Our starting design is an 89-residue helical minibinder that sits with its fourth and fifth helices against the target, a bacterial DUF3718 domain-containing protein. Every structure and binding outcome here is computed, and none comes from a measurement.

The target sequence is: MKFKTTLVLSTLMSASIFVSMPTLANEQLAASLCDYVAADDKSRLRKKIKESRVKLRNIFSGVTCSGNNLLRHAMVNNADGTGQFMVKKLPKALLAAGGDVDWANSNGHSASPIVASIKARAGI

The binder starts as: NIVDIIKENLSEFRRDPKLFQRFVKSYLKRPGIDKEEIKSALSEFVGNEDEGVEIFNDLEELSDLPESNIKEAKLISDEILDDIEKALQ

The two are predicted to dock like this:
Amino acid sequence: MKFKTTLVLSTLMSASIFVSMPTLANEQLAASLCDYVAADDKSRLRKKIKESRVKLRNIFSGVTCSGNNLLRHAMVNNADGTGQFMVKKLPKALLAAGGDVDWANSNGHSASPIVASIKARAGI
Amino acid sequence: NIVDIIKENLSEFRRDPKLFQRFVKSYLKRPGIDKEEIKSALSEFVGNEDEGVEIFNDLEELSDLPESNIKEAKLISDEILDDIEKALQ
């Protein structure tokens, strides 16, 4: 019996990151999305969204990753593939009003290809 | 229009994602193709502009995807066909 096994179980049940998701399955979904975005794993990201039978547009506002939305999480991790993928899946109005370009400029991400994608799609 | 062709061939495209990918590529790469008309047709079909544009973006992604990427082609194909099928109901 090892204390490391106990620690692994408690880290898997870290619910403090997710607030007011409709079900416990949505907390696991959010954690997976954060991981796949950060890893720049577009294939697993797309597969997870499809398997969960959700649309990114519908769940985007409910997912935070260490205090960042998914687009900012991609910028922090230099995850250009998943970041640009998400921009193509999100409404123009959400991208225009989200403040993510301003946030990127204030946080050292102004040169990110994700920012360029947001500007192009949202017309800003 | 592309929506009518997809609707009429749903089961064939579902069975053969490579066929669907080649169809989409052939359709979108035609000289003089009007992408705004395609977006408009999709938006009208699904009853929502943002959803219609999302489907169009998936069609473009499928069109641009290397044919060797069979796994991703199937994922994108299934997503598009699911959206079309849902809107038929």

The target presents a surface rich in lysine and arginine. On binder helix 4, D50 rests against target P91 and N57 against target K88, while E54, D58 and E61 form salt bridges across target R57, K89, K42 and R46. On helix 5, binder E72, L75, I76 and E79 gather around target R46, and binder D82 and D83 pair with target K50 and K55. Each variant is made from, and compared with, the best design so far, which we call the template. Mutation positions always refer to the binder.

We begin with E to D at position 79, where the glutamate forms salt bridges with target R46 and K89. The mutation is predicted to be neutral, and the template stays. The aspartate keeps target R46 and trades K89 for K50. With several positive groups nearby, a shorter acid can apparently find another partner.

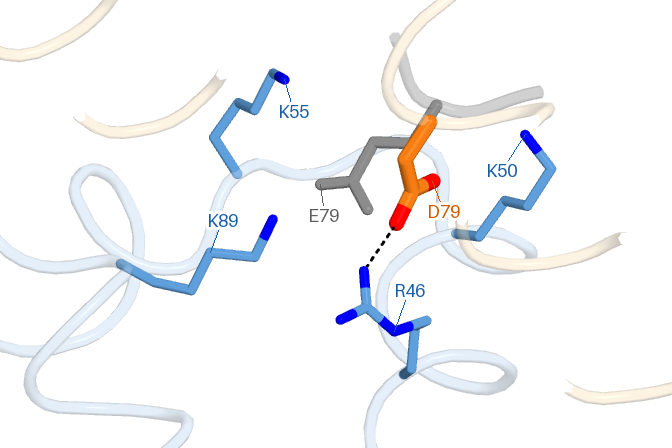
E to D at position 79, with the old side chain in gray, the new one in orange, and target R46, K50, K55 and K89 in blue. Only one of the repeated predictions is pictured each time, with dashes for its possible hydrogen bonds; the text follows the consensus of the predictions, so the two can differ.

Over on helix 4, take V to E at position 53. The valine only grazes target R121. Predicted binding is about the same, so the mutation is not kept. The glutamate does make salt bridges with target K92 and R121, but their benefit may be offset by the cost of drawing charged groups away from water.

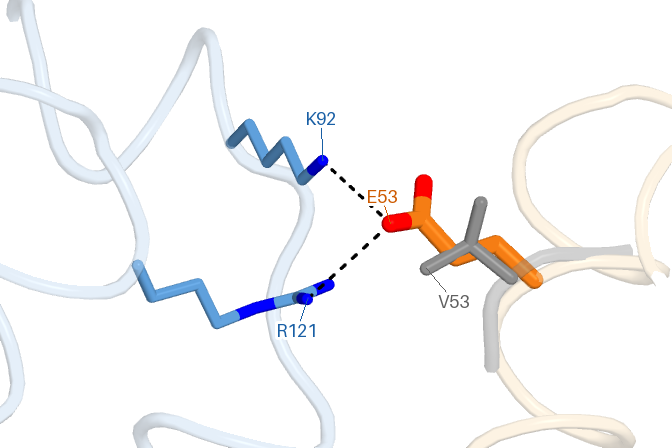
V to E at position 53, beside target K92 and R121.

The next variant combines E to I at position 54, D to E at position 58, E to S at position 61 and E to F at position 79. In the template, E54 pairs with target R57, D58 with target K89, E61 with target K42 and R46, and E79 with target R46 and K89. The predicted loss is large, and the binder can no longer be placed reliably on the target. Stripping three acids from a face that meets so much positive charge is the likely cause, though we cannot apportion the blame.

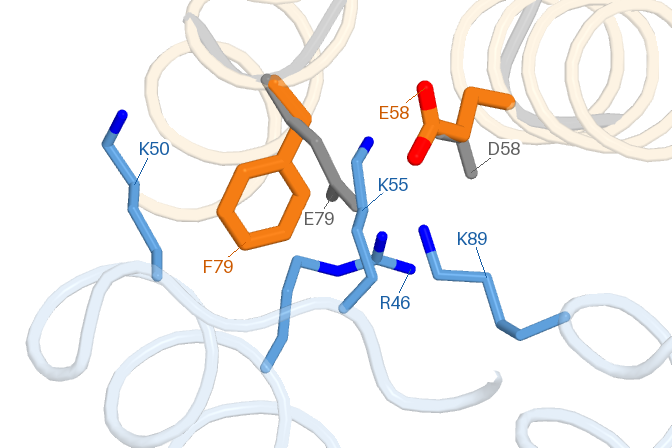
E to F at position 79 and D to E at position 58, overlaid on the template's pose near target R46, K50, K55 and K89.

Now consider E to D at position 8, on helix 1, where the glutamate has no lasting contact with the target. This is predicted to be harmless, and the template is unchanged. The aspartate also stays clear of the interface and carries the same charge, which probably explains the indifference.

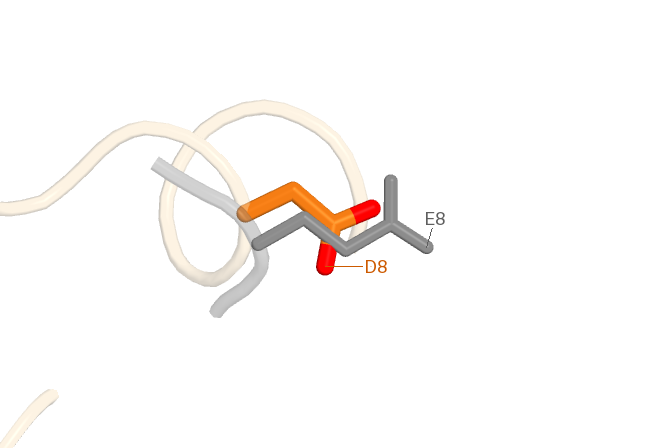
E to D at position 8, with no target residue near enough to draw.

Near the end of helix 5 comes K to E at position 86, reversing the charge of a lysine that makes no steady contact. The result is neither a predicted gain nor a loss, and the lysine stays. The glutamate just brushes target K55, seemingly too lightly to register in this design.

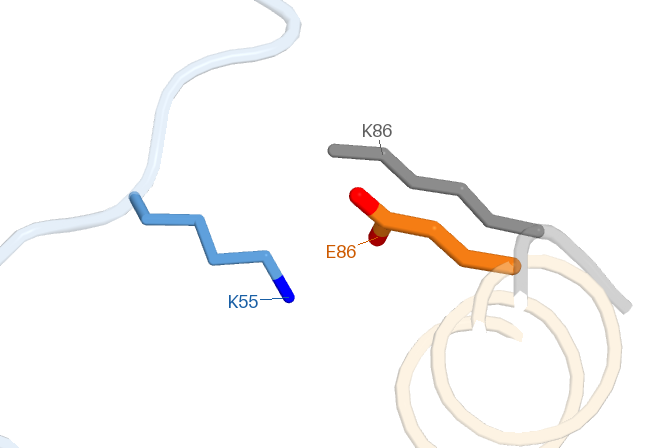
K to E at position 86, near target K55.

What about D to T at position 50, where the aspartate lies against target P91? Predicted binding is weaker, with no dependable pose to inspect. Threonine removes a negative charge and adds a branch next to the backbone, which helices tend to dislike. Either could matter, since the proline contact alone does not explain the result.

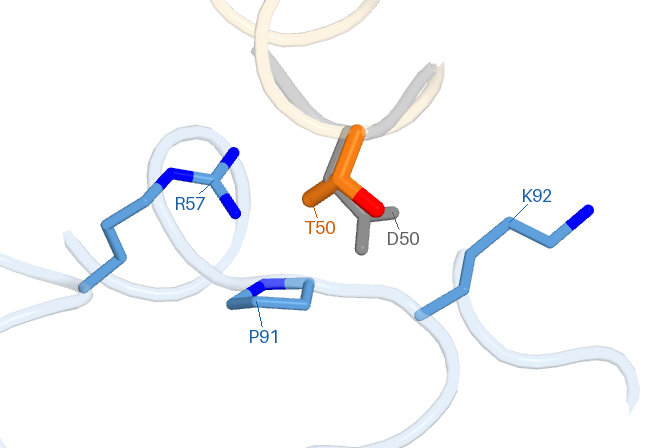
D to T at position 50, overlaid on the template's pose near target R57, P91 and K92.

Another variant joins D to E at position 50, E to D at position 51, D to S at position 78 and D to N at position 82. Binder D50 rests on target P91, E51 and D78 skim target R57 and K50 respectively, and D82 forms a salt bridge with target K50. The combination is predicted to be deleterious, and its placement is uncertain. Two acids change length and two lose their charge, so poorer geometry and reduced attraction are both plausible causes.

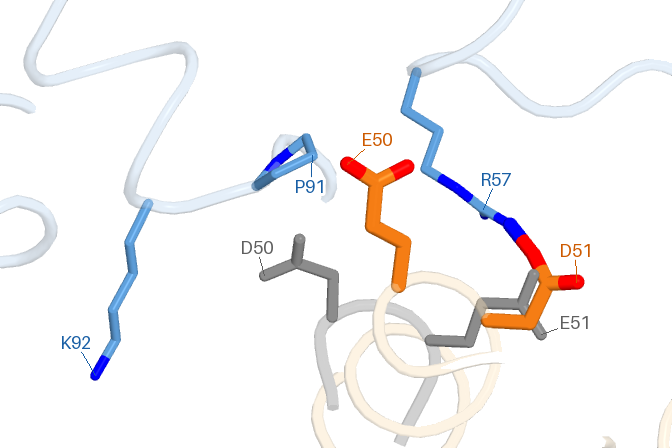
D to E at position 50 and E to D at position 51, with target R57, P91 and K92.

Next is D to W at position 58, whose aspartate pairs with target K89. Predicted binding is much weaker, and no clear pose emerges. A bulky indole cannot replace a salt bridge, and it may also crowd this central part of the interface.

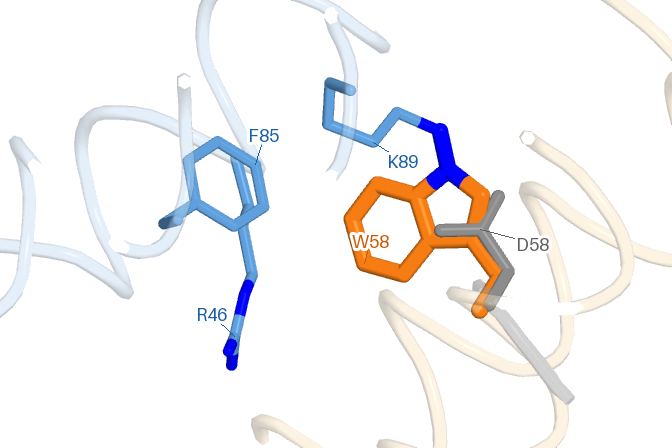
D to W at position 58, with target R46, F85 and K89.

We return to the glutamate that bridges target R46 and K89, this time with E to Q at position 79. The mutation is predicted to be harmful, leaving the binder without a well-defined position. Glutamine keeps roughly the shape and drops the charge, whereas the tolerated aspartate keeps the charge and changes the length. Together they suggest that charge is what this position needs.

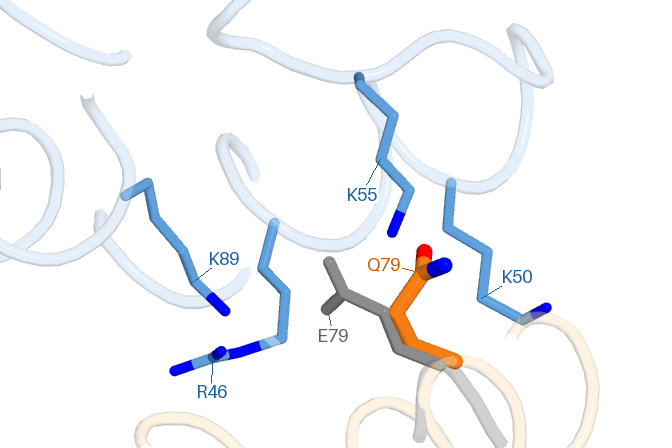
E to Q at position 79, with target R46, K50, K55 and K89.

Still on the starting design, we have E to D at position 8, K to Q at position 18, V to E at position 53 and N to F at position 57. Binder E8 and K18 have no steady target contact, V53 grazes target R121, and N57 lies against target K88 and hydrogen bonds to its backbone. The predicted gain is large, and all four mutations enter the new template.

Binder F57 now leans on target K88 and R121, and E53 forms salt bridges with target K92 and R121. Binder D8 and Q18 remain out of contact, and binder E72 loses its salt bridge to target R46. Lysine and arginine have long carbon stems on which an aromatic ring can rest, so the phenylalanine is an attractive explanation, particularly as the mutations at positions 8 and 53 are each neutral alone. But no variant isolates it. It may cooperate with E53 around target R121, and removing a positive charge at position 18 may contribute too.

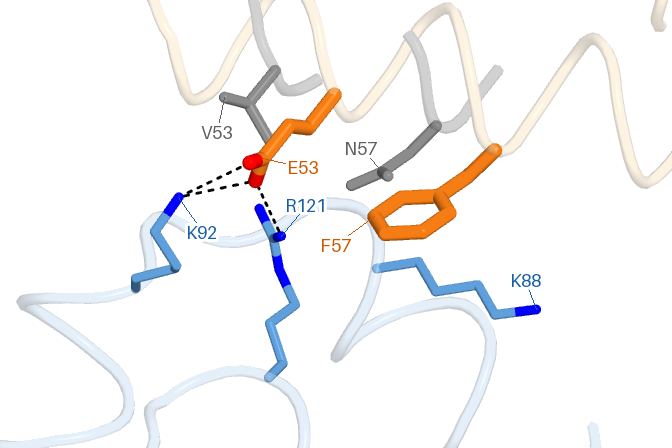
N to F at position 57 and V to E at position 53, with target K88, K92 and R121.

From this template comes a variant with E to D at position 54, F to M at position 57, D to L at position 58 and E to D at position 61. Here E54 pairs with target R57, F57 rests on target K88 and R121, D58 bridges target R46 and K89, and E61 bridges target K42 and R46. The set is predicted to be strongly deleterious and yields no trustworthy pose. Shortening two acids, removing another and giving up the ring probably loosens much of helix 4 at once.

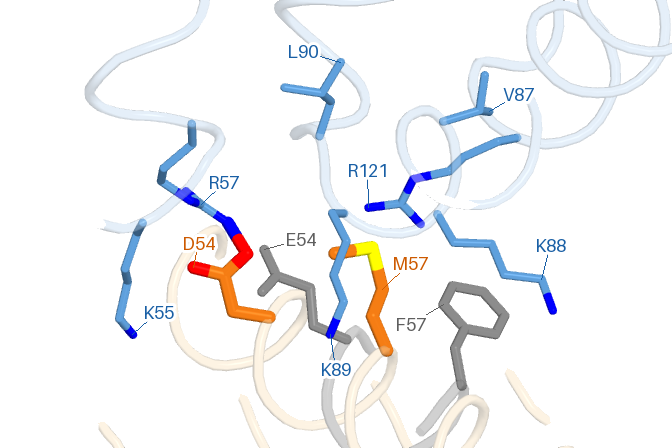
F to M at position 57 and E to D at position 54, with target residues including R57, K88, K89 and R121.

Then there is E to N at position 49, where the template's glutamate forms a salt bridge with target K92. This is predicted to be neutral, and we keep the glutamate. The asparagine makes only glancing contact with that lysine. Binder D50 and E53 also pair with target K92 in the template, which may make this particular bridge dispensable.

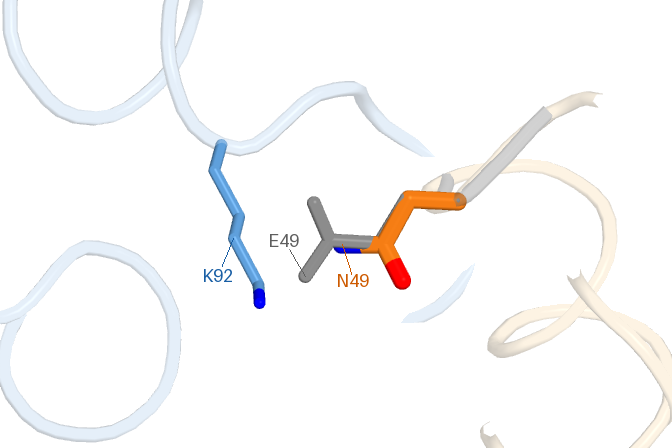
E to N at position 49, beside target K92.

Now we combine E to L at position 49, E to Q at position 72, L to K at position 75 and D to N at position 83. Binder E49 pairs with target K92, E72 hydrogen bonds to target S43, L75 lies across target R46 and K47, and D83 pairs with target K55. Predicted binding is far weaker, and the arrangement of the complex is unresolved. Three acids disappear while a lysine arrives among positive side chains, so a poorer charge match is a reasonable inference.

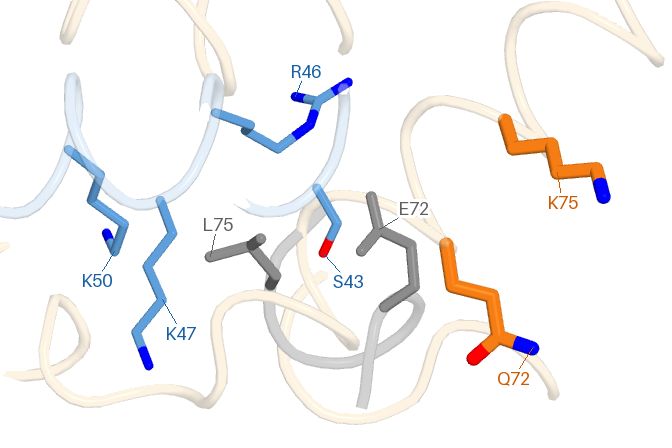
L to K at position 75 and E to Q at position 72, overlaid on the template's pose near target S43, R46, K47 and K50.

The following variant carries D to M at position 50, F to E at position 57, L to E at position 75 and I to W at position 76. In this template, D50 touches target P91, hydrogen bonds to the backbone of target K92 and forms salt bridges with target K92 and R121. Binder F57 covers target K88 and R121, L75 covers target R46 and K47, and I76 also meets target R46.

We get a large predicted loss, with no reliable pose. Notice that the binder has become more negative overall, so net charge cannot be the whole story. The particular bonds of D50 and the fit of the nonpolar side chains may both count, though this variant cannot separate them.

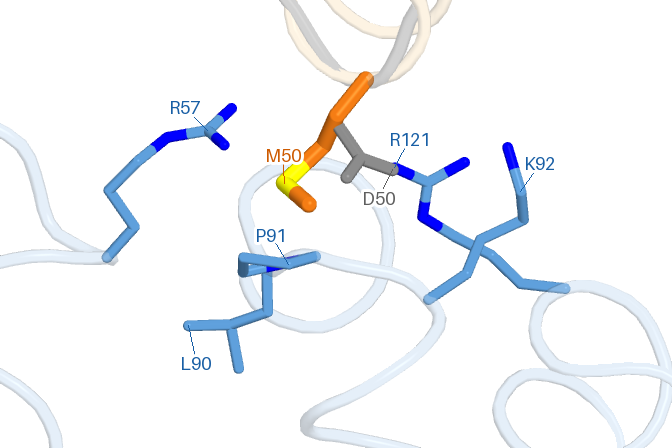
D to M at position 50, overlaid on the template's pose near target R57, L90, P91, K92 and R121.

We revisit K to E at position 86 on the current template, where the lysine still has no steady partner. The mutation is predicted to be beneficial, and this variant becomes the template. The glutamate again only brushes target K55, so the contacts do not explain why it helps here and is neutral in the starting design. Longer-range attraction may contribute, but its value seems to depend on the rest of the binder.

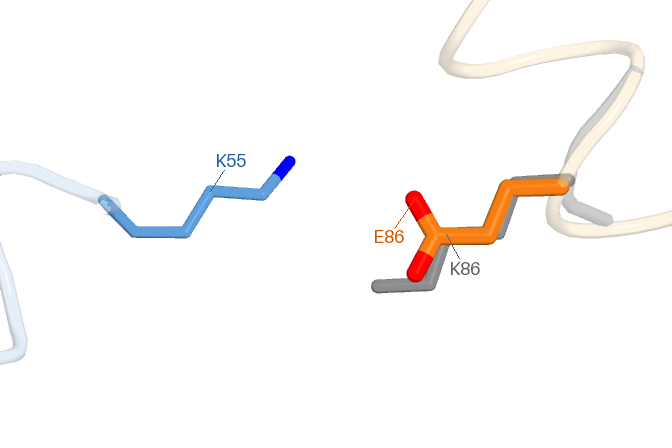
K to E at position 86, shown with target K55.

Now take D to Q at position 50, E to Q at position 51, E to W at position 61 and E to Y at position 79. Binder D50 engages target P91, K92 and R121, E51 rests against target R57, E61 pairs with target K42 and R46, and E79 with target R46 and K89. Together these mutations are predicted to be very harmful, and the binder finds no convincing placement. Losing four acids probably undermines both helices, and the large rings may add crowding.

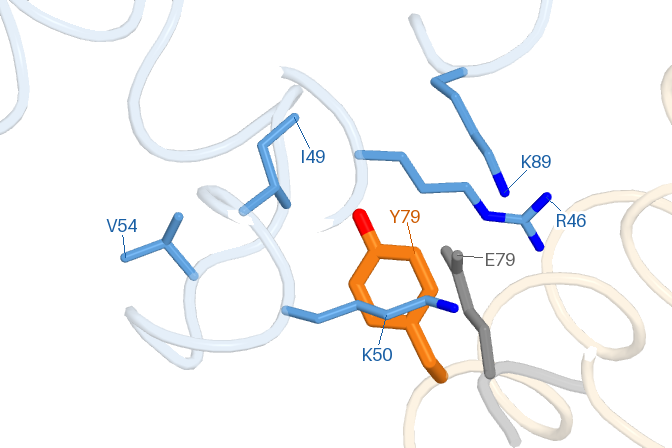
E to Y at position 79, with target R46, I49, K50, V54 and K89.

The best design overall therefore carries E to D at position 8, K to Q at position 18, V to E at position 53, N to F at position 57 and K to E at position 86. Its predicted binding is far stronger than that of the starting design, and its interface is modelled with confidence.

Its sequence is: NIVDIIKDNLSEFRRDPQLFQRFVKSYLKRPGIDKEEIKSALSEFVGNEDEGEEIFFDLEELSDLPESNIKEAKLISDEILDDIEEALQ

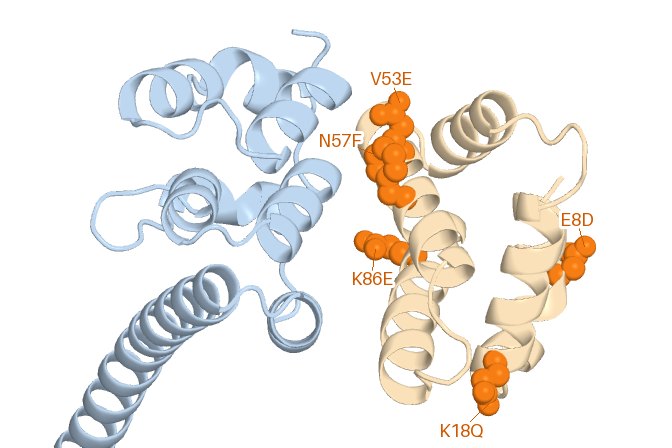
The whole final complex, with the target in pale blue, the binder in pale orange and the side chains that differ from the start as orange spheres.

So what does this target want? The predictions favor two acidic helices whose charges meet particular partners. On binder helix 4, that means D50 and E53 toward target K92 and R121, E54 toward target R57, and D58 and E61 toward target K89, R46 and K42. On helix 5, it means either acid at position 79 beside target R46, with binder E72, D82 and D83 meeting target S43, K50 and K55 respectively. Single mutations make the clearest case for the acids at positions 50, 58 and 79, while position 49 is more forgiving and a glutamate at position 86 can help.

Among those acids, the favored design lays nonpolar side chains on the target's lysines and arginines, with phenylalanine at position 57, leucine at 75 and isoleucine at 76, although the evidence for these comes only from combined mutations. The predictions argue against neutralizing the central acids, replacing them with bulky rings, or giving up those nonpolar contacts simply to add charge.